# Fitting a helical minibinder to an acyl carrier protein

A binder at this site has to cover oily side chains that lie right beside charged ones. Shielding leucine or phenylalanine from water is generally favorable, whereas burying glutamate or arginine without a partner is costly. The target was an acyl carrier protein from Hymenobacteraceae.

Target sequence: MYDVSSLVRFELARLISKRRQKDLSQVLYSSSFSQLELGLVDVIDLLFEIEQQYFIHVPDKYLVHSLEDVVSLICGNSAPEPFSYQSSAAGKALCF

Starting 91-residue binder: GIVKEMADALKDFLKEFKKAENLKEKIAILKKFKKTFKSKVSEFMEEFEEDFEKHGKFLEEPLDEMEILLKIMKIIWRLMMKVKKEERASQ

Backbone model:
């Protein structure tokens, strides 16, 4: 079952695709930022932008390794991805 | 379609939300709209995934529709934050 976290995942994927000139589906189906050839500085820069856009705080940015990690930070526990079979729990403060 | 229905529903929701006389009414109106939005997002995402699998790529119209849903989501989110802030201040 898809939910609002799927929209968040999609928006984050489009942001990464635009910022790093990666194919959108490549980003959506990636399992880690290292698969997208994003270094630590690249990820930290993205997270600063995401903090501002979603009004969240990510204290240990160096521990964020994947798009799924960011979606979980915005929405709470892991969320269903539109292109995966993993189940998810409903988000907390930001996701319905 | 789904996105056009949500855009029309957003207009009605915003009118009701602005006319609400107290915080309790704002919360109820917002909760009702969130429920409708979540249902329509689920329905849209199922169609979106089917279209991607069928065509092997993201089509422009579904991507544009996704952007509209994202804008609606952010409106809901900002109103939720506003309501939470008002609720805490009233205690």
């Amino acid at each position: 079952m898809y939910d609002v976290s799927s929209l968040v995942r999609f928006e984050l994927a489009r942001l990464i695709s635009k910022r790093r000139q990666k194919d959108l589906s490549q980003v959506l189906y990636s399992s880690s930022f290292s698969q997208l050839e994003l270094g630590l500085v690249d990820v930290i820069d993205l997270l600063f932008e995401i903090e501002q856009q979603y009004f969240i705080h990510v204290p240990d940015k160096y521990l964020v390794h994947s798009l799924e990690d960011v979606v979980s930070l915005i929405c709470g526990n892991s969320a269903p991805e539109p292109f995966s079979y993993q189940s998810s729990a409903a988000g907390k403060a930001l996701c319905f | 379609g789904i996105v056009k229905e949500m855009a029309d529903a957003l207009k009605d929701f915003l009118k009701e939300f602005k006319k609400a006389e107290n915080l309790k009414e704002k919360i109820a109106i917002l909760k009702k709209f969130k429920k409708t939005f979540k249902s329509k997002v689920s329905e849209f995402m199922e169609e979106f995934e089917e279209d991607f699998e069928k065509h092997g790529k993201f089509l422009e119209e579904p991507l544009d529709e996704m952007e509209i849903l994202l804008k609606i989501m952010k409106i809901i989110w900002r109103l939720m934050m506003k309501v939470k802030k008002e609720e805490r201040a009233s205690q």

All structures and outcomes were computed, not measured, and reflect how a structure prediction model judged each interface.

The binder's second and third helices faced a target helix bearing Leu7, Phe10, Glu11 and Arg14, and also reached the target's terminal Phe96. Every substitution was in the binder, and each mutant was made from the best design so far.

## The two facing helices

The first mutant changed Met73 to Ala and Lys74 to Arg in helix 3. The methionine had touched target Val4 and Val8, and the lysine had paired with target Glu11. The substitutions were predicted to be tolerated, but were not kept. Ala73 met target Phe96, while Arg74 reached target Tyr54 and the Gln53 backbone, perhaps offsetting the lost contacts.

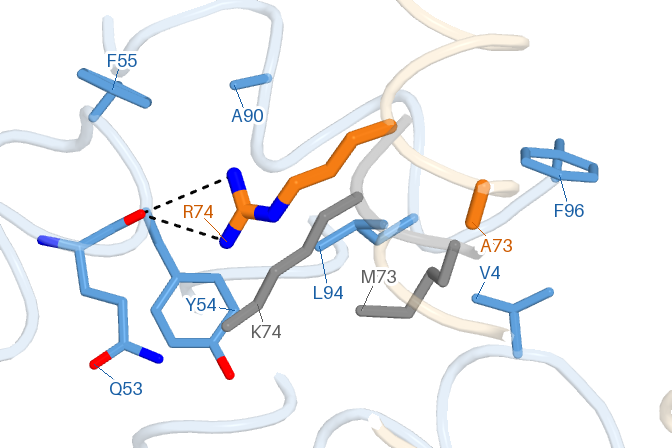
Met73 to Ala and Lys74 to Arg, with old side chains gray, new ones orange, and target residues including Val4, Tyr54 and Phe96 blue. The close-ups each come from a single predicted structure, whose polar contacts are dashed; the discussion ignores those that don't recur across predictions.

Val41 to Ala, at a helix 2 position resting on target Leu7, came with Met81 to Lys, where there had been no steady contact. This mutant underperformed in silico. The model could not place it reliably. Poorer coverage of Leu7 is plausible, though either substitution could be responsible.

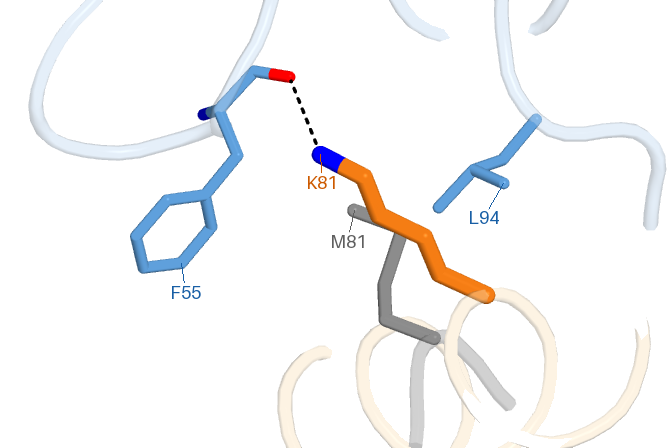
Met81 to Lys near target Phe55 and Leu94.

Next came Phe48 to Glu and Leu70 to Ile. Phe48 had lain against target Phe10, and Leu70 against target Leu7 and Glu11. By the model, the mutant was less likely to bind. Its position was uncertain, but a charge beside an aromatic ring or a branched isoleucine within the helix could have been unfavorable.

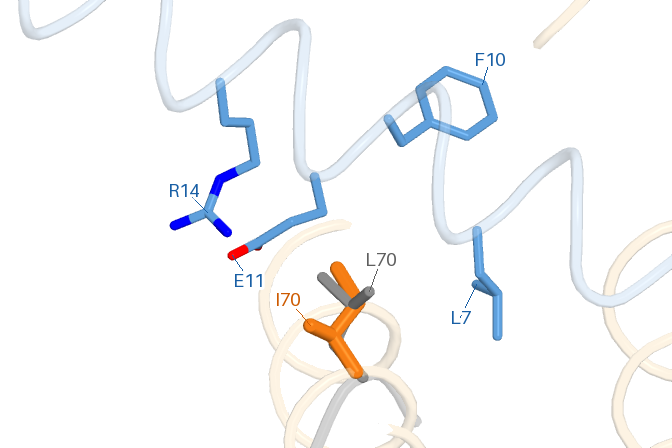
Leu70 to Ile among target Leu7, Phe10, Glu11 and Arg14.

Phe48 to Ser altered the same contact with target Phe10, together with Phe52 to Tyr, at a position that had grazed target Ser25 and Tyr29. The pair was predicted to be severely damaging. No dependable complex emerged. Both mutants lacking Phe48 suggest that its ring mattered, although neither isolated it.

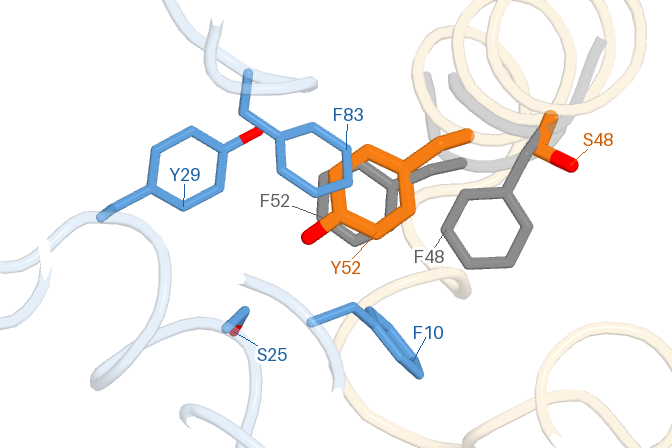
Phe48 to Ser and Phe52 to Tyr, overlaid on the earlier design's pose, near target Phe10, Ser25 and Tyr29.

## Outer positions and the loop

Ala7 to Glu changed a helix 1 residue with no steady target contact. The mutant underperformed in silico and could not be placed with confidence. The contacts do not explain this result.

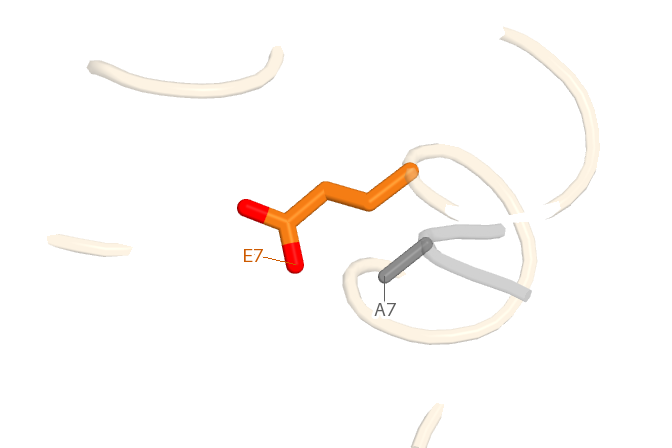
Ala7 to Glu, with no target residue close enough to draw.

Arg78 to Leu replaced a helix 3 residue that likewise lacked a regular partner on the target. The model found binding about equally likely, and the substitution was set aside. Leu78 also stayed clear of the target, which probably explains the indifference.

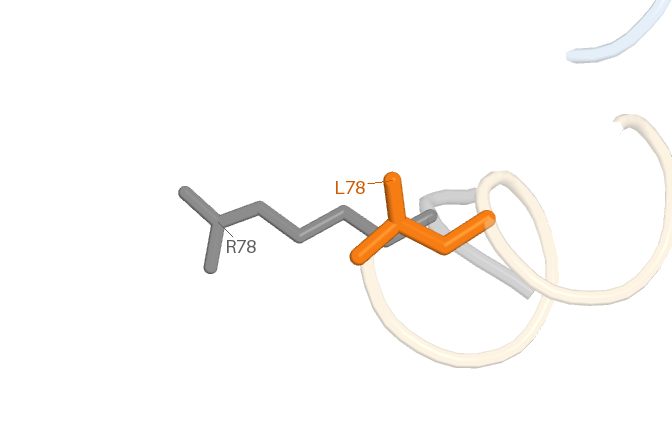
Arg78 to Leu, with no target residue within drawing range.

Met81 to Trp enlarged another side chain without lasting contact. It performed about the same in silico and was not retained. The new ring reached target Leu94, but binder Phe37 lost touch with target Phe96, so gains and losses may have cancelled.

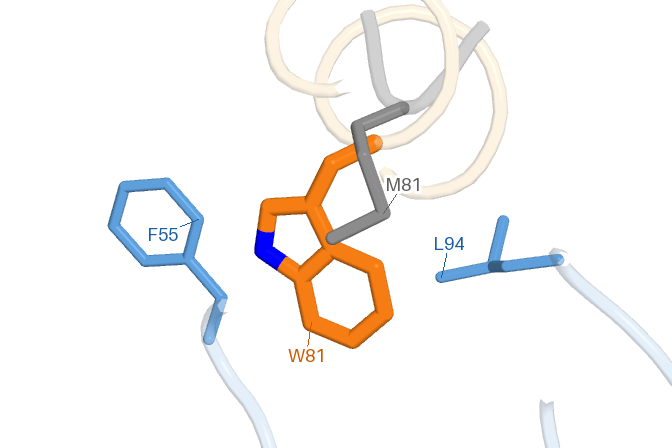
Met81 to Trp beside target Phe55 and Leu94.

Phe58 to Tyr was combined with Glu67 to Ala. From the binder's loop, Phe58 had covered target Leu24, Ser25 and Leu28, while Glu67 had formed a salt bridge with target Arg14. The pair was predicted to be tolerated, without displacing the starting design. Tyr58 touched target Phe10, Leu24 and Leu28. Binder Asp64 now paired with Arg14, possibly standing in for the glutamate.

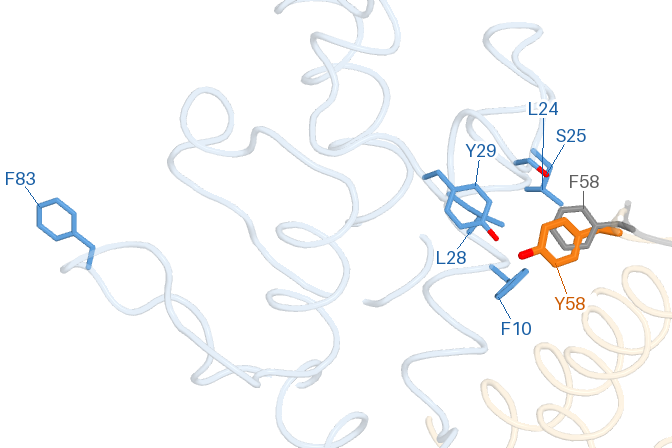
Phe58 to Tyr near target Phe10, Leu24 and Leu28.

## Around the target's amino terminus

Met45 to Gly removed a helix 2 side chain that had leaned on target Tyr2 and Ser6. By the model, binding became far less likely. No reliable arrangement was found. Glycine offers no side chain for packing and tends to loosen helices, and either effect could have contributed.

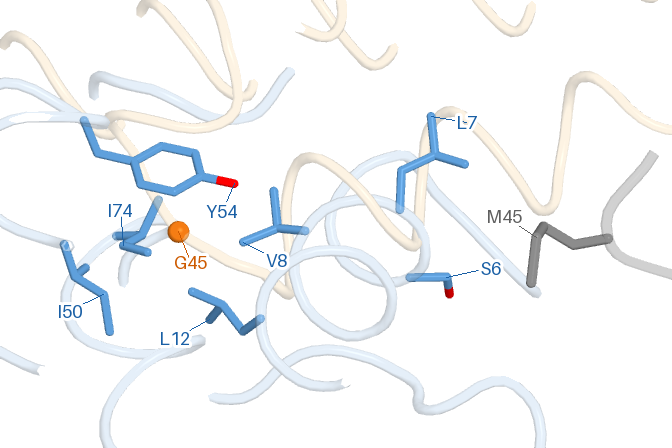
Met45 to Gly, overlaid on the earlier design's pose, with target residues including Ser6, Leu7 and Val8.

Val41 to Ser and Phe52 to Trp revisited the contact with target Leu7 and the glancing one with target Ser25 and Tyr29. Together they were predicted to be damaging. The binder's placement was unresolved. A small polar serine may suit Leu7 poorly, but the bulky tryptophan cannot be excluded as the cause.

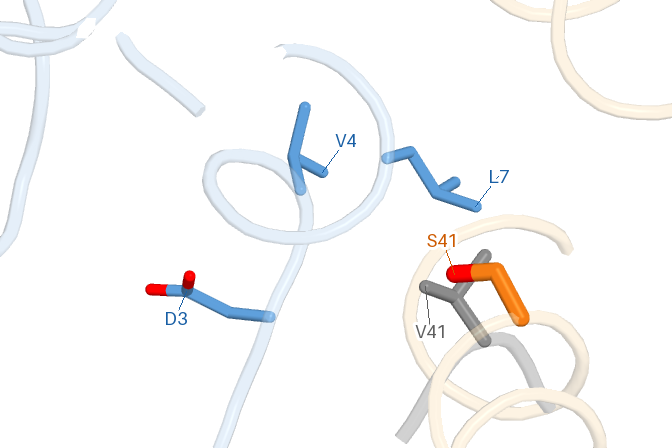
Val41 to Ser near target Asp3, Val4 and Leu7.

Leu70 to Met put a more flexible chain where leucine had met target Leu7 and Glu11. The mutant roughly matched the starting design in silico, so leucine stayed. Met70 held both contacts and added target Tyr54, while binder Lys74 lost its salt bridge to Glu11, apparently an even trade.

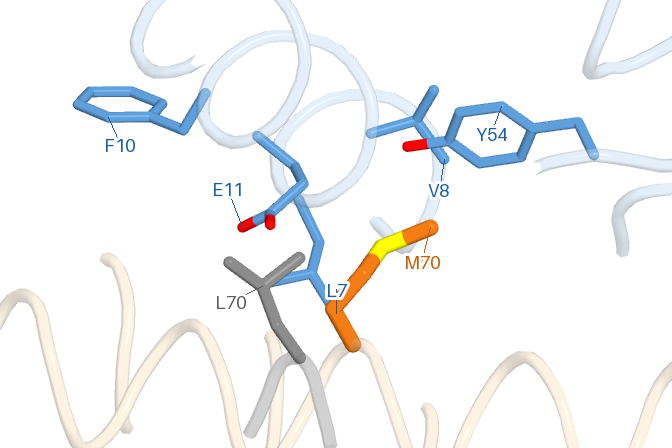
Leu70 to Met with target Leu7, Glu11 and Tyr54.

Ser42 to Trp replaced a residue hydrogen-bonded to the backbone of target Tyr2. This was predicted to be tolerated and was not carried forward. Trp42 lay against target Met1 and Tyr2, suggesting that the hydrogen bond was dispensable.

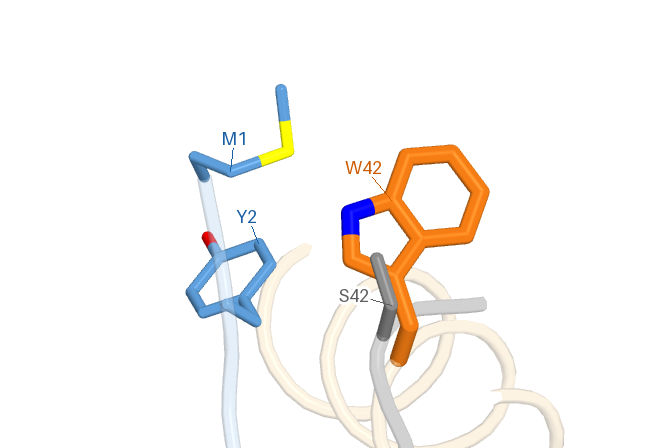
Ser42 to Trp beside target Met1 and Tyr2.

## Facing target Phe10

Leu63 to Val and Met66 to Val shortened two helix 3 residues. Both had touched target Phe10, and Met66 also target Leu7. The mutant underperformed badly in silico. Its geometry was uncertain, but valines may fall short of this surface, and they favor helices less.

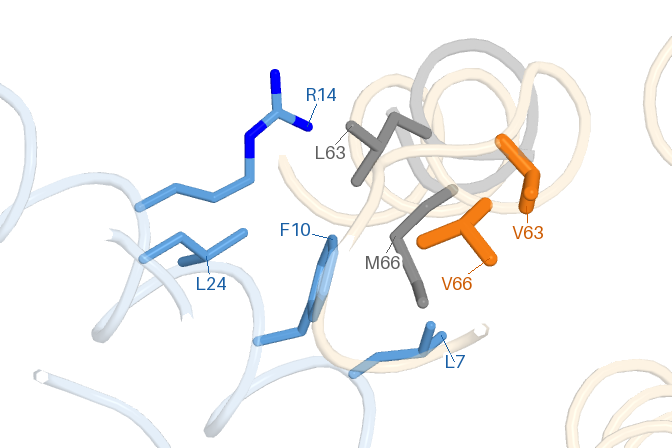
Leu63 to Val and Met66 to Val near target Leu7, Phe10 and Arg14.

Leu63 to Gln accompanied Met73 to Ile, altering the former's contact with target Phe10 and the latter's with target Val4 and Val8. The model judged this mutant much less likely to bind and gave no trustworthy complex. Since position 73 had accepted alanine in another pair, suspicion falls on the polar glutamine, without proof.

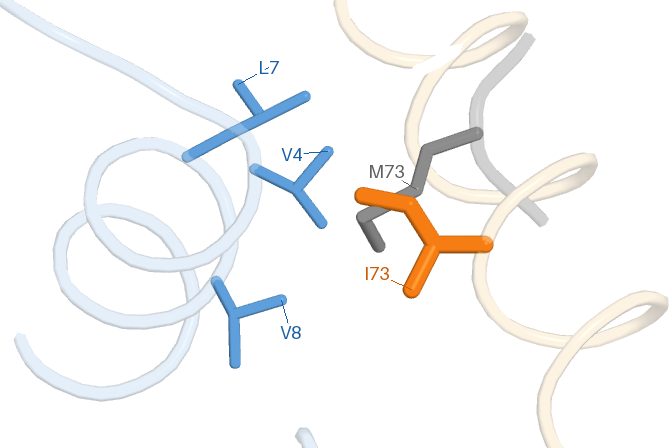
Met73 to Ile near target Val4, Leu7 and Val8.

Leu63 to Tyr changed that neighbor of target Phe10 alone. It was predicted to be damaging. Again the binder could not be placed securely. Taken together, the mutants at position 63 suggest a preference for leucine's size and nonpolar character.

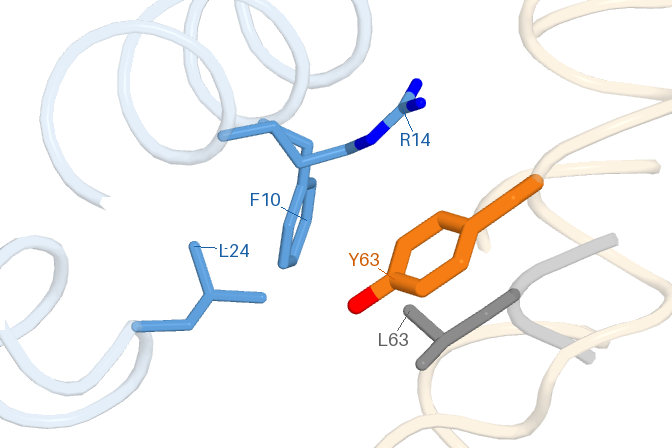
Leu63 to Tyr with target Phe10, Arg14 and Leu24.

## From target Leu7 to Arg14

Val41 to Leu lengthened the side chain resting on target Leu7. It outperformed the starting design in silico and became the best design so far. Leu41 kept Leu7 and extended to target Asp3 and Val4, although some contacts elsewhere lapsed. Greater nonpolar reach probably helped, consistent with the setbacks for mutants carrying alanine or serine here.

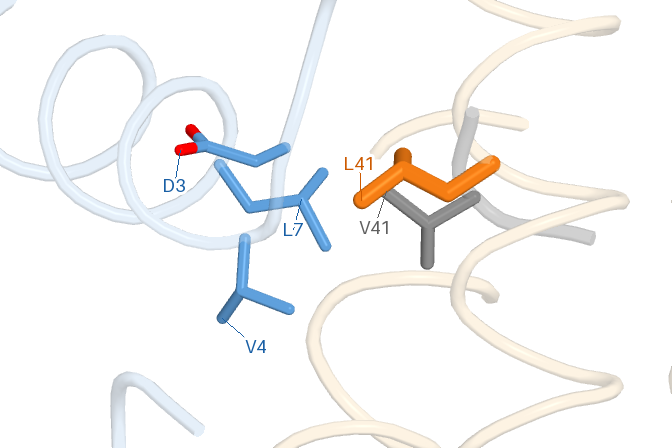
Val41 to Leu beside target Asp3, Val4 and Leu7.

With Leu41 in place, Leu70 to Ser was paired with Met73 to Arg. In this background, Leu70 had touched target Leu7, Phe10 and Glu11, and Met73 target Val4, Leu7, Val8 and Leu94. The mutant was far more likely to bind, by the model, and both substitutions were kept.

Ser70 hydrogen-bonded to target Glu11, and Arg73 took over the salt bridge to that glutamate from binder Lys74. The arginine also lay along target Val4, Leu7, Val8 and Phe96 and hydrogen-bonded to the target's Leu94 backbone. Its oily stem and charged tip seem suited to this mixed surface, and serine may have made room, but neither substitution was tested alone.

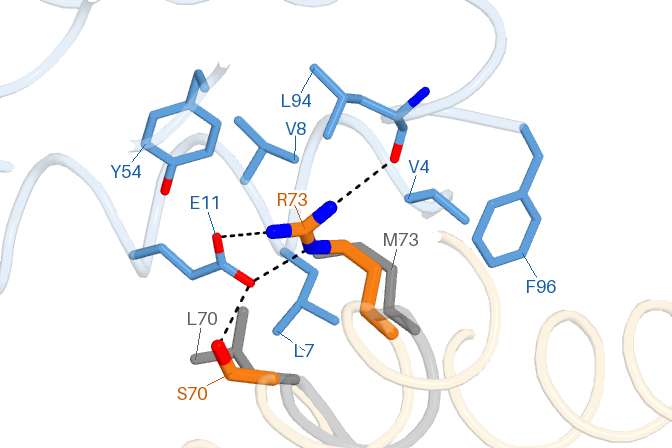
Leu70 to Ser and Met73 to Arg among target Leu7, Glu11, Leu94 and Phe96.

On that new design, Met66 to Trp enlarged a residue touching target Leu7 and Phe10. The substitution was predicted to be highly damaging and was dropped. Trp66 kept both partners, while binder Phe58 lost target Ser25. These contacts hardly explain so large an effect, though crowding is possible.

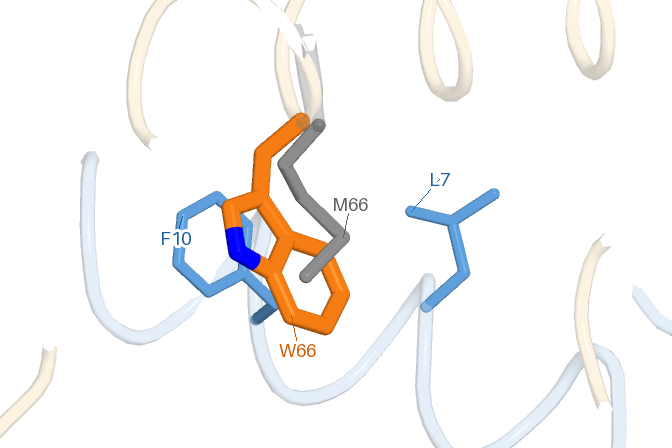
Met66 to Trp against target Leu7 and Phe10.

Glu67 to Tyr replaced the salt-bridge partner of target Arg14. It underperformed the best design so far in silico. Tyr67 only brushed Arg14. Unlike in the earlier Ala67 mutant, binder Asp64 gained no replacement bridge, which may account for the difference.

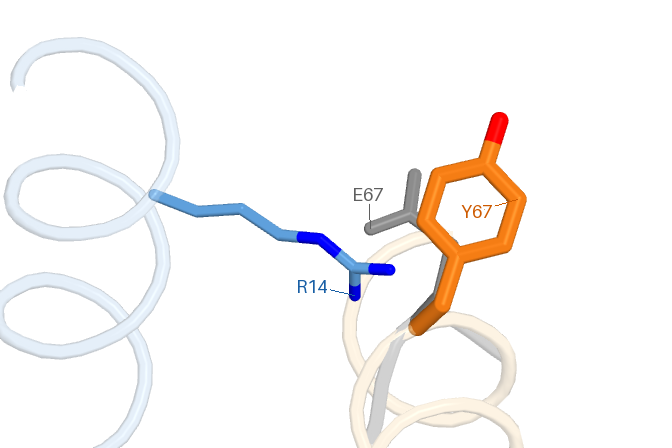
Glu67 to Tyr beside target Arg14.

## The whole interface

The best design overall carried Val41 to Leu, Leu70 to Ser and Met73 to Arg, and it far outperformed the start in silico.

Final sequence: GIVKEMADALKDFLKEFKKAENLKEKIAILKKFKKTFKSKLSEFMEEFEEDFEKHGKFLEEPLDEMEILSKIRKIIWRLMMKVKKEERASQ

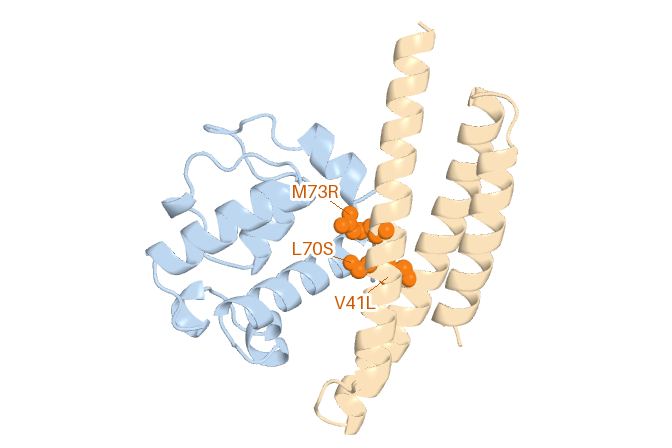
The final complex, with the target pale blue, the binder pale orange and the substituted side chains as orange spheres.

The predictions favored a fitted nonpolar surface over target Leu7 and Phe10, with leucine at binder positions 41 and 63, methionine at 66 and probably phenylalanine at 48. Binder Met45 extended that surface to target Tyr2. Binder Phe37, Ile76 and Met80 touched target Phe96, but were never varied.

For the target's charges, the predictions favored polar partners: binder Ser70 and Arg73 together at target Glu11, and an acidic residue such as binder Glu67 within reach of target Arg14. They disfavored glycine at binder position 45, large rings at 63 or 66, glutamate at 7, and combinations that put small or polar residues at 41, 48 or 63. Extra bulk at the rim, at binder positions 42 and 81, added contacts without a predicted advantage.